# Fitting a helical minibinder to an RGS domain-containing protein

How can a small protein grip a surface that is both charged and oily? This site mixes acidic and basic side chains with methionines, leucines and aromatic rings. Covering the nonpolar groups is favorable, but stripping water from the neighboring charges is costly unless the binder supplies partners for them.

The target is an RGS domain-containing protein from Hexacorallia, and the binder is a 65-residue minibinder with two helices. All structures here are computed, and each outcome is a prediction about binding that no experiment has measured.

Target sequence: MSFSSVTLWCRRKENSSVKLLNNSNGSASEMTKPTIDEMKNWKHDFHALLSSKYGVNQFQEFLRSQYGEENLCFWLAVEDYRRLEDRESRRDMARMIYEDYVSTLSPTEISLDAKIRATVDKSMSDPDQNTFDPAQDHIYTLMYHDCFPRFIKSKHYKNLIKSS

Starting binder: RRRRRKHISPAELARRLRTRINFFLRLIRQNRGRLSGREIAEARREFIEYLFNEILMHLRAWLAA

The predicted pose of the binder on its target:
Amino acid sequence: MSFSSVTLWCRRKENSSVKLLNNSNGSASEMTKPTIDEMKNWKHDFHALLSSKYGVNQFQEFLRSQYGEENLCFWLAVEDYRRLEDRESRRDMARMIYEDYVSTLSPTEISLDAKIRATVDKSMSDPDQNTFDPAQDHIYTLMYHDCFPRFIKSKHYKNLIKSS
Amino acid sequence: RRRRRKHISPAELARRLRTRINFFLRLIRQNRGRLSGREIAEARREFIEYLFNEILMHLRAWLAA
Repeated sequence: MSFSSVTLWCRRKENSSVKLLNNSNGSASEMTKPTIDEMKNWKHDFHALLSSKYGVNQFQEFLRSQYGEENLCFWLAVEDYRRLEDRESRRDMARMIYEDYVSTLSPTEISLDAKIRATVDKSMSDPDQNTFDPAQDHIYTLMYHDCFPRFIKSKHYKNLIKSS
Repeated sequence: RRRRRKHISPAELARRLRTRINFFLRLIRQNRGRLSGREIAEARREFIEYLFNEILMHLRAWLAA
């Protein structure tokens, strides 16, 4: 749903800057916790981790504490961008994604090679649903080879799969 | 490798803020029939806090320049 996507995008951006605000609730029951076996499967299937709302929240928490979450935030923003149906919203969100993650002026700039960056730059005059797909694939691969293995080896993840 | 300071002009910040506000208002309008008044109010509050933090981030960059 488009509204849920906007809210999640705003919250992810907030979380990279500063803790948001008042404790809206005391319970994590809004997100269904996966089974232990499902969470153990994440080490073999990064896509399964990224497809789990609970898993993404845990991975984001880990990245926030240790590294930087800009690659994950970009990846998630592109998922939301792909679901946009009208051209005006797509144009605006493409500009926002570019300004936050692709521009060399951004404090949350992601690492793109020159060829992928040129492809994004060329499509910005009339962005379509697939404008960020090559960049998203690249960032997925970067995460898969670096911060994802670090998460799977972390105390954070090990505590998740030990606890009942 | 040394990271250069990154900042944008006030005019550019204003353009970016206008884009974000217009996008948010459009999404609220497109989803009004699917959202409760409480959900809309919560979304507005979160969006305003997001904008405030964006402004603060750029102000800090300018002051550090």

Every mutant is built from, and compared with, the working design, meaning the best one so far. Edits are always in the binder. When several come together, their separate effects can only be inferred.

## The two helices and the target's N-terminal segment

Mutant 1 combines L27→Q in helix 1 with E42→R in helix 2. L27 rests on the target's V6, while E42 has no stable partner. The result is a predicted gain, and this becomes the working design. Q27 hydrogen-bonds to the target's S89, and the binder shifts so that its F24 meets the target's W9. R42 makes no lasting contact, so the new hydrogen bond is the more visible explanation, though the added positive charge may also matter.

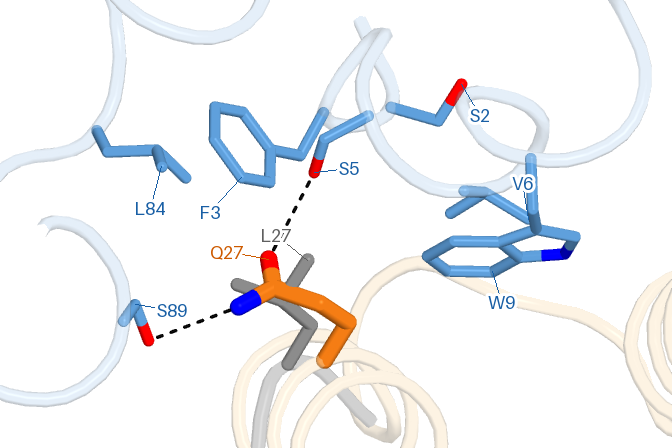
L27→Q near the target's V6, W9 and S89, with the old side chain gray, the new one orange and target residues blue. Only one of the repeated predictions is pictured each time, with dashes for its possible hydrogen bonds; the description keeps to bonds found in a majority of the models.

Mutant 2 carries L25→S, R29→E and E54→Y. The first two positions, in helix 1, have no regular partners; E54, in helix 2, forms a salt bridge with the target's R12 but lies near its like-charged D100. Computed binding is about level, so the edits are not kept. Y54 lies against the target's D100 and hydrogen-bonds to it, perhaps making up for the lost bridge.

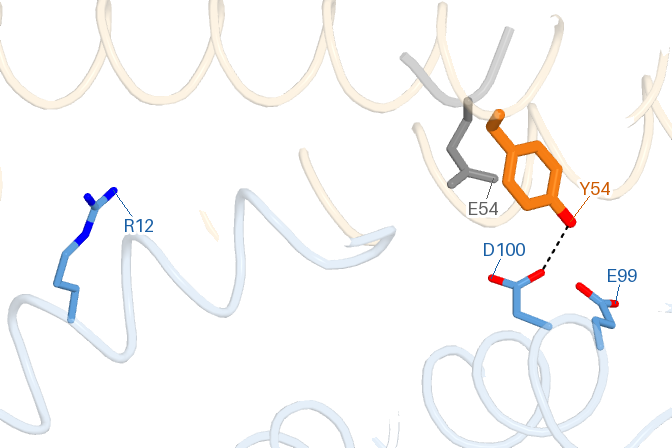
E54→Y beside the target's R12, E99 and D100.

Mutant 3 makes F23→M, R42→Y and A43→V. In helix 1, F23 nestles among the target's L8, W9, L84, S89, D92, M93 and M96. R42 is free, and A43 grazes the target's V6. The modelled interaction gets much weaker. Y42 and V43 find the target's L20 and F3, but M23 loses its L8, W9 and D92, and the binder's R16 salt bridge and Q27 hydrogen bond disappear. A flexible methionine probably fills this hollow less well than a broad, rigid ring.

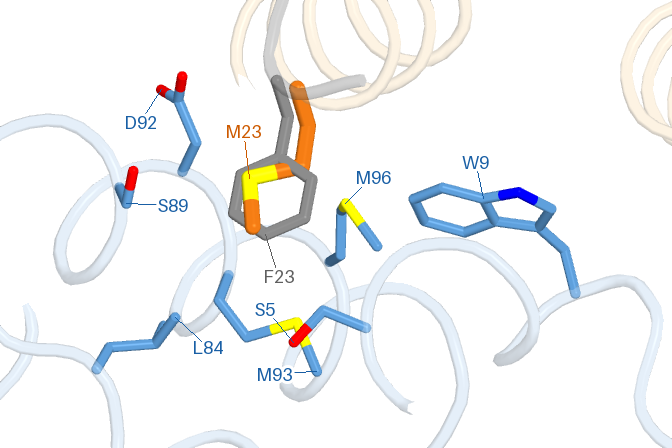
F23→M among the target's W9, L84, M93 and M96.

Mutant 4 has Q30→H, E46→F and F47→Y. Q30 hydrogen-bonds to the target's D86, while E46 and F47, in helix 2, lie against its C10 and W9. This mutant ranks worse. H30 only brushes the target, and F46 settles on the target's T7 and W9 as Y47 loses its hold. The new ring at 46 may displace its neighbor, or the hydroxyl at 47 may suit a nonpolar contact poorly.

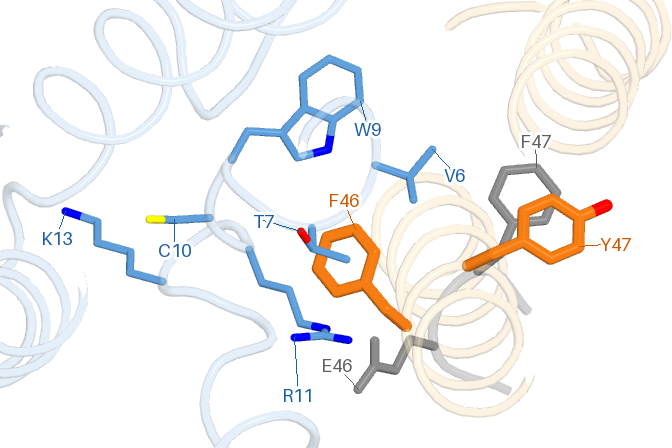
E46→F and F47→Y near the target's T7, W9 and C10.

Mutant 5 pairs two conservative helix 2 edits, E49→D and Y50→F. E49 has no consistent contact, and Y50 sits against the target's W9. Computed binding goes down. F50 keeps that contact and D49 gains none, so the contacts do not explain the loss. The tyrosine hydroxyl could matter, as could aspartate's lower preference for helices.

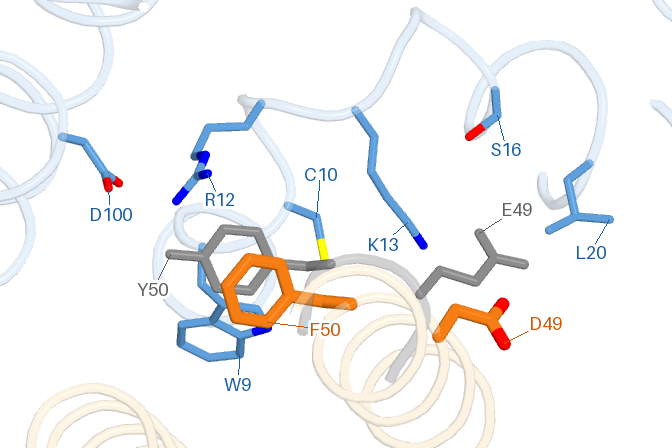
Y50→F and E49→D near the target's W9, R12 and K13.

Mutant 6 tries Q30→M and M57→W, replacing the hydrogen-bond partner of the target's D86 and a helix 2 methionine that leans on its P107. The ranking hardly moves, and neither edit is retained. M30 and W57 touch the same partners as before, which suggests that the hydrogen bond is dispensable and that extra bulk at 57 adds little.

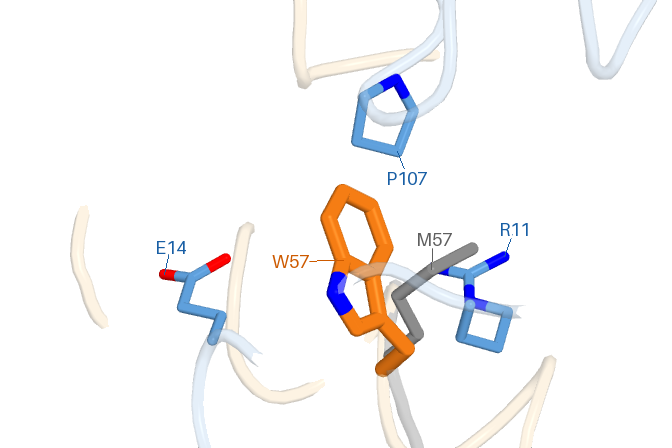
M57→W by the target's P107, with the old binder overlaid on the new pose.

## The target's acidic face and the rim around W9

Mutant 7 brings together R2→K, R16→L and Y50→N. R2, in the binder's N-terminal tail, skims the target's E109; R16, in helix 1, forms a salt bridge with its E99; Y50 contacts its W9. A large predicted loss follows. K2 is unengaged, L16 touches the target's M96 and E99 with no charge to offer, and N50 moves to its R12. The binder's R20 also loses its bridge to that glutamate, so a poorly compensated acid and a missing aromatic contact are both plausible causes.

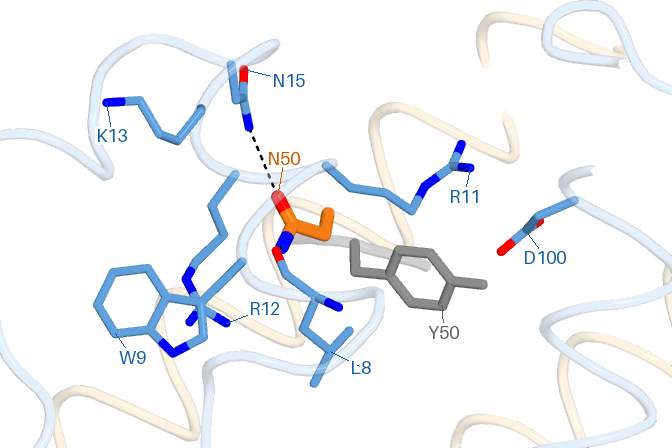
Y50→N near the target's W9 and R12.

In mutant 8 the edits are R5→Q, R16→I and E46→D. The tail residue R5 rests on the target's P107, R16 pairs with its E99, and E46 touches its C10. The mutant ranks far worse. No reliable arrangement of the complex emerges, leaving no new contacts to read. Removing two arginines from the partner of an acidic surface is a likely contributor.

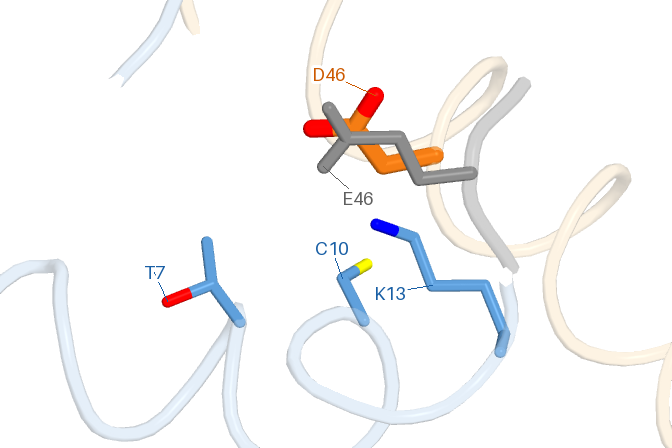
E46→D near the target's T7, C10 and K13.

Mutant 9 introduces R16→A, F24→K and Y50→I, altering the bridge to the target's E99 and two rings that touch its W9. Computed binding falls steeply. The binder cannot be placed with confidence, plausibly because charge pairing and aromatic packing are removed together.

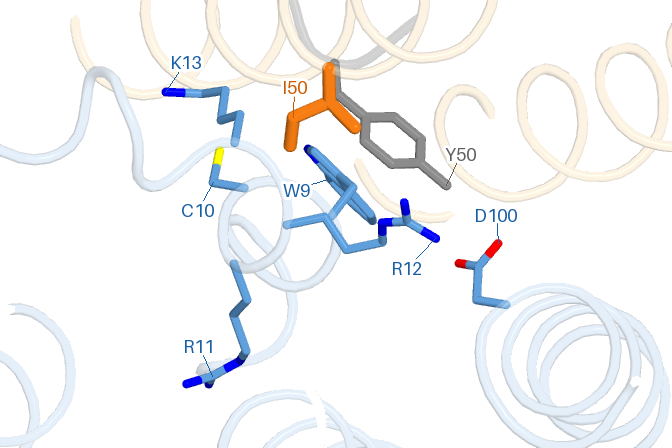
Y50→I near the target's W9 and R12, with the mutant superimposed on the earlier design's pose.

Mutant 10 contains R4→F, R20→D and F23→P. R4 is a free tail residue. R20, in helix 1, lies across the target's M96 and bridges to its E99 and D100, and F23 occupies the neighboring hollow. The predicted loss is large, and the pose is uncertain. Aspartate would face two like charges, while proline would both vacate the hollow and disrupt the helix backbone.

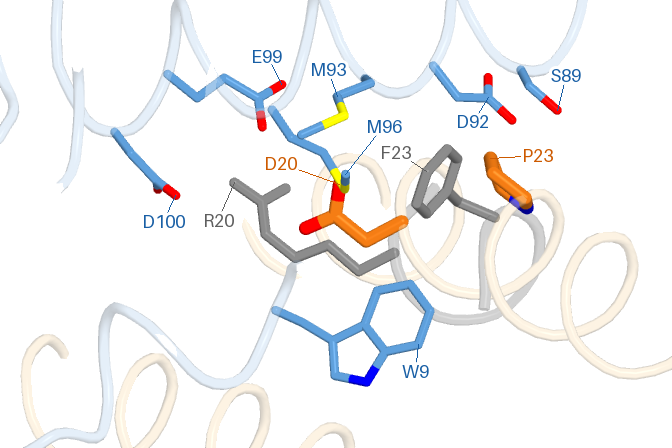
F23→P and R20→D near the target's M93, M96, E99 and D100, with the mutant superimposed on the earlier design's pose.

Mutant 11 joins R5→E to Y50→F, at residues touching the target's P107 and W9 respectively. The modelled interaction weakens sharply. E5 loses contact, while F50 stays on the tryptophan. Since mutant 5 shares Y50→F and loses less, the charge reversal in the tail probably adds to the damage.

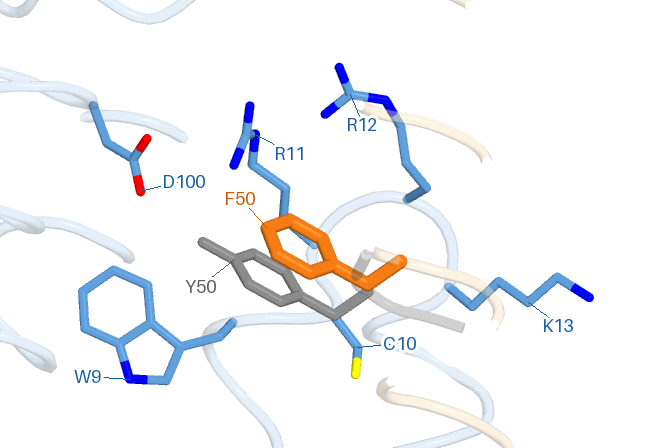
Y50→F beside the target's W9, R11 and R12.

Mutant 12 makes R26→Q and Y50→R. In helix 1, R26 lies along the target's E88 and S89 and forms salt bridges with its E88 and D92; Y50 meets its W9. This pair ranks much worse, with no trustworthy pose. Glutamine cannot balance those acids, and an arginine at 50 may be repelled by the target's basic R11, R12 and K13.

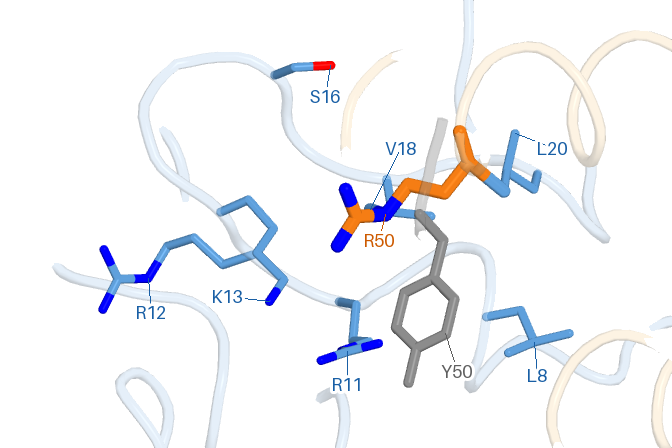
Y50→R near the target's R11, R12 and K13.

Mutant 13 consists of R20→F and N53→Q. R20 spans the target's M96, E99 and D100, whereas N53, in helix 2, only grazes its K13. Computed binding drops a long way. F20 still covers the methionine but forms no salt bridges, Q53 brushes the target's S17 and V18, and the binder's F24 and F47 leave the target's W9. Nonpolar packing alone appears insufficient at position 20.

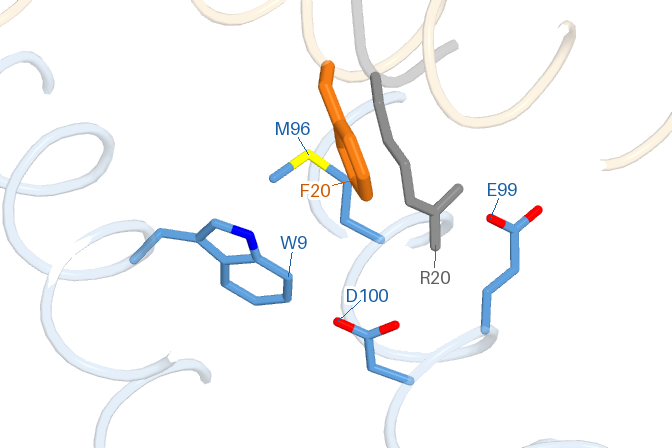
R20→F beside the target's M96, E99 and D100.

## Helix 2 near the target's D100

Mutant 14 replaces three glutamates: E46→I, E49→F and E54→R. E46 touches the target's C10, E49 is free, and E54 sits between its R12 and D100. The prediction is essentially unchanged, and the working design stands. R54 bridges to the target's D100 and hydrogen-bonds to its T108, while I46 and F49 make little or no contact. The binder's F24 and F47 slip off the target's W9, which may cancel the benefit of the new pairing.

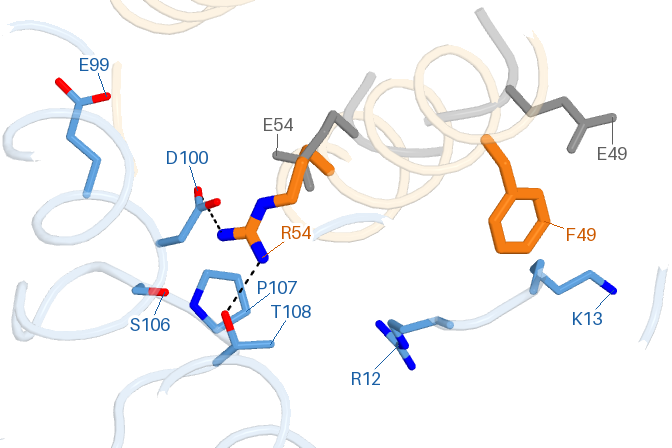
E54→R and E49→F near the target's K13, D100 and T108.

Mutant 15 couples R34→L with E54→P. R34, at the end of helix 1, lightly touches the target's M1 and S2, and E54 pairs with its R12. There is a large predicted loss. Neither new residue holds a contact, and the binder's Y50 leaves the target's W9. Mutants with tyrosine or arginine at 54 hold level, so proline's distortion of the helix is a likelier cause than the missing glutamate.

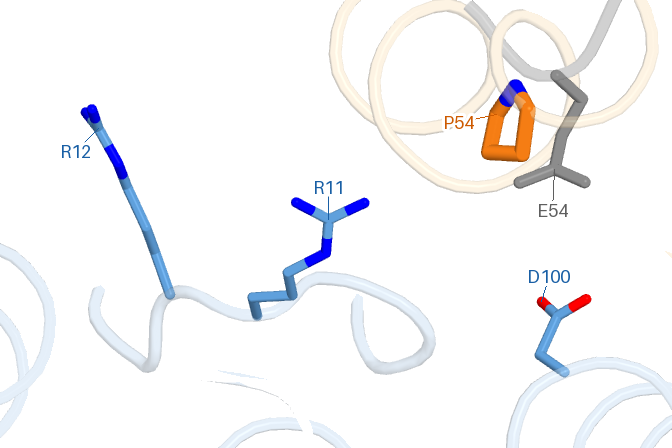
E54→P near the target's R11, R12 and D100.

## Helix 1 along the target's D86 to D100

Mutant 16 carries N22→R, Q30→L and A61→I. N22 in helix 1 and A61 in helix 2 lack regular partners, and Q30 hydrogen-bonds to the target's D86. The modelled interaction gets stronger, and all three edits pass into the working design. R22 forms a salt bridge with the target's D92, despite lying close to its R95. L30 only skims the target's D86 and S89, and I61 is free. The new bridge is the most evident explanation, though leucine might also stabilize the helix.

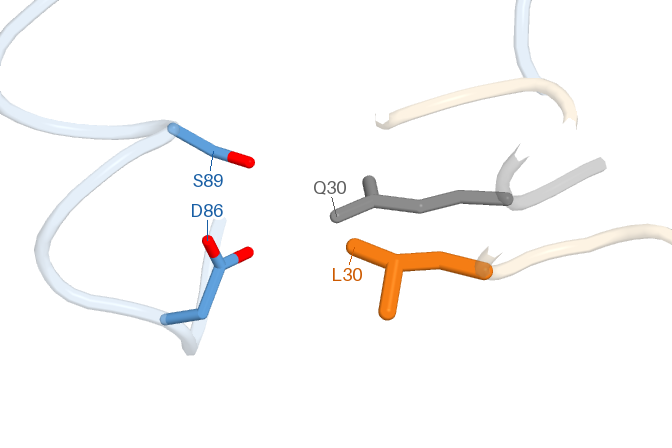
Q30→L beside the target's D86 and S89.

Mutant 17 makes R5→H, R20→M and F47→L. R5 now has no stable contact, R20 still bridges to the target's E99 and D100, and F47 rests on its W9. The mutant ranks far worse, and its placement is unreliable. Methionine approaches arginine's reach without its charge, so the result fits the other replacements at 20, although the smaller side chain at 47 may share the blame.

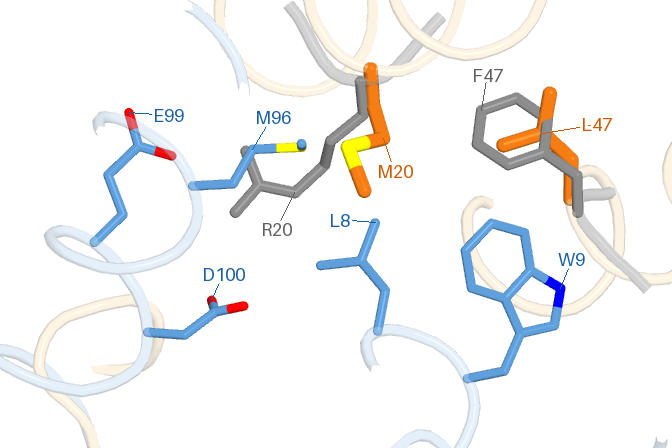
R20→M and F47→L near the target's W9, M96, E99 and D100, with the mutant superimposed on the earlier design's pose.

Mutant 18 combines T19→Y with E54→D. T19, in helix 1, touches the target's D92, and E54 now pairs with its R11 while remaining near its D100. Computed binding goes down. Y19 spreads over the target's R95, M96 and E99 and hydrogen-bonds to the glutamate, and D54 keeps the old pairing. These contacts give no clear reason for the loss, but show that a richer set of contacts need not rank better.

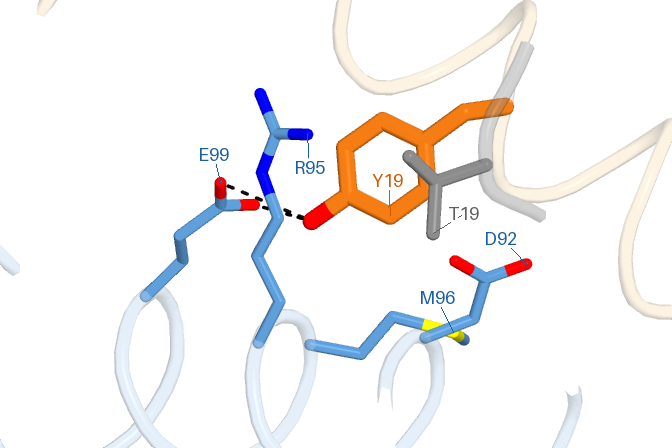
T19→Y near the target's D92, R95, M96 and E99.

Mutant 19 has R5→K, at the unengaged tail position, and E54→Y, at the partner of the target's R11. It ranks about the same and is not carried forward. K5 preserves the positive charge without making a contact, and Y54 hydrogen-bonds to the target's D100, apparently another even trade for a salt bridge.

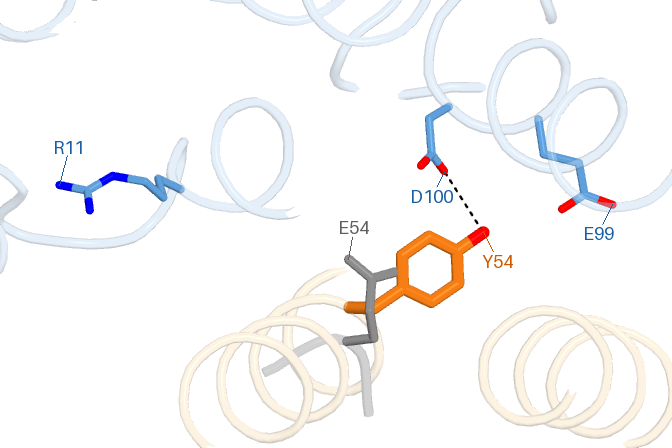
E54→Y beside the target's R11, E99 and D100.

## What the target asks of a binder

The best design is mutant 16, which carries N22→R, L27→Q, Q30→L, E42→R and A61→I. It ranks better than the starting binder, and its interface is predicted with confidence.

Final binder: RRRRRKHISPAELARRLRTRIRFFLRQIRLNRGRLSGREIARARREFIEYLFNEILMHLRIWLAA

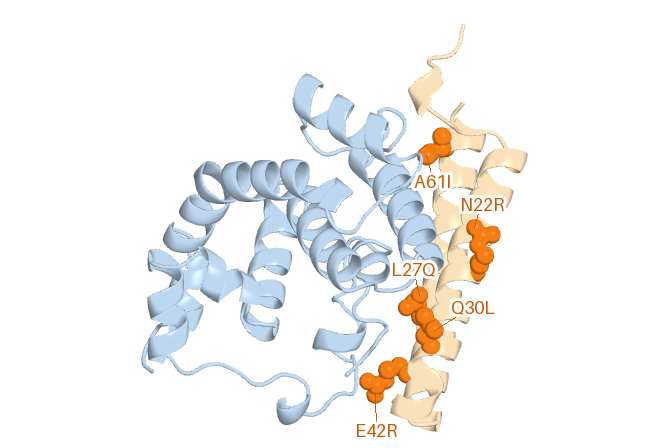
The whole final complex, with the target pale blue, the binder pale orange and side chains that differ from the start as orange spheres.

The predictions favor a helix 1 that surrounds a nonpolar anchor with long, positive side chains. The binder's F23 fills the hollow formed by the target's L84, M93 and M96. Arginines at binder positions 16 and 20 meet the target's E99, the latter also reaching its D100, and those at 22 and 26 meet its D92. Glutamine at 27 offers a hydrogen bond to the target's S89.

They also favor keeping the binder's F24 and F47 against the target's W9, along with tyrosine at 50 and a positive residue at 5, although most of this evidence comes from combined edits. Binder positions 30, 54 and 57 appear more tolerant.

The changes to avoid, by these predictions, are neutral or acidic replacements for the arginines at 16, 20 and 26, loss of the ring at 23, proline within either helix, and new contacts bought at the expense of the packing around the target's W9.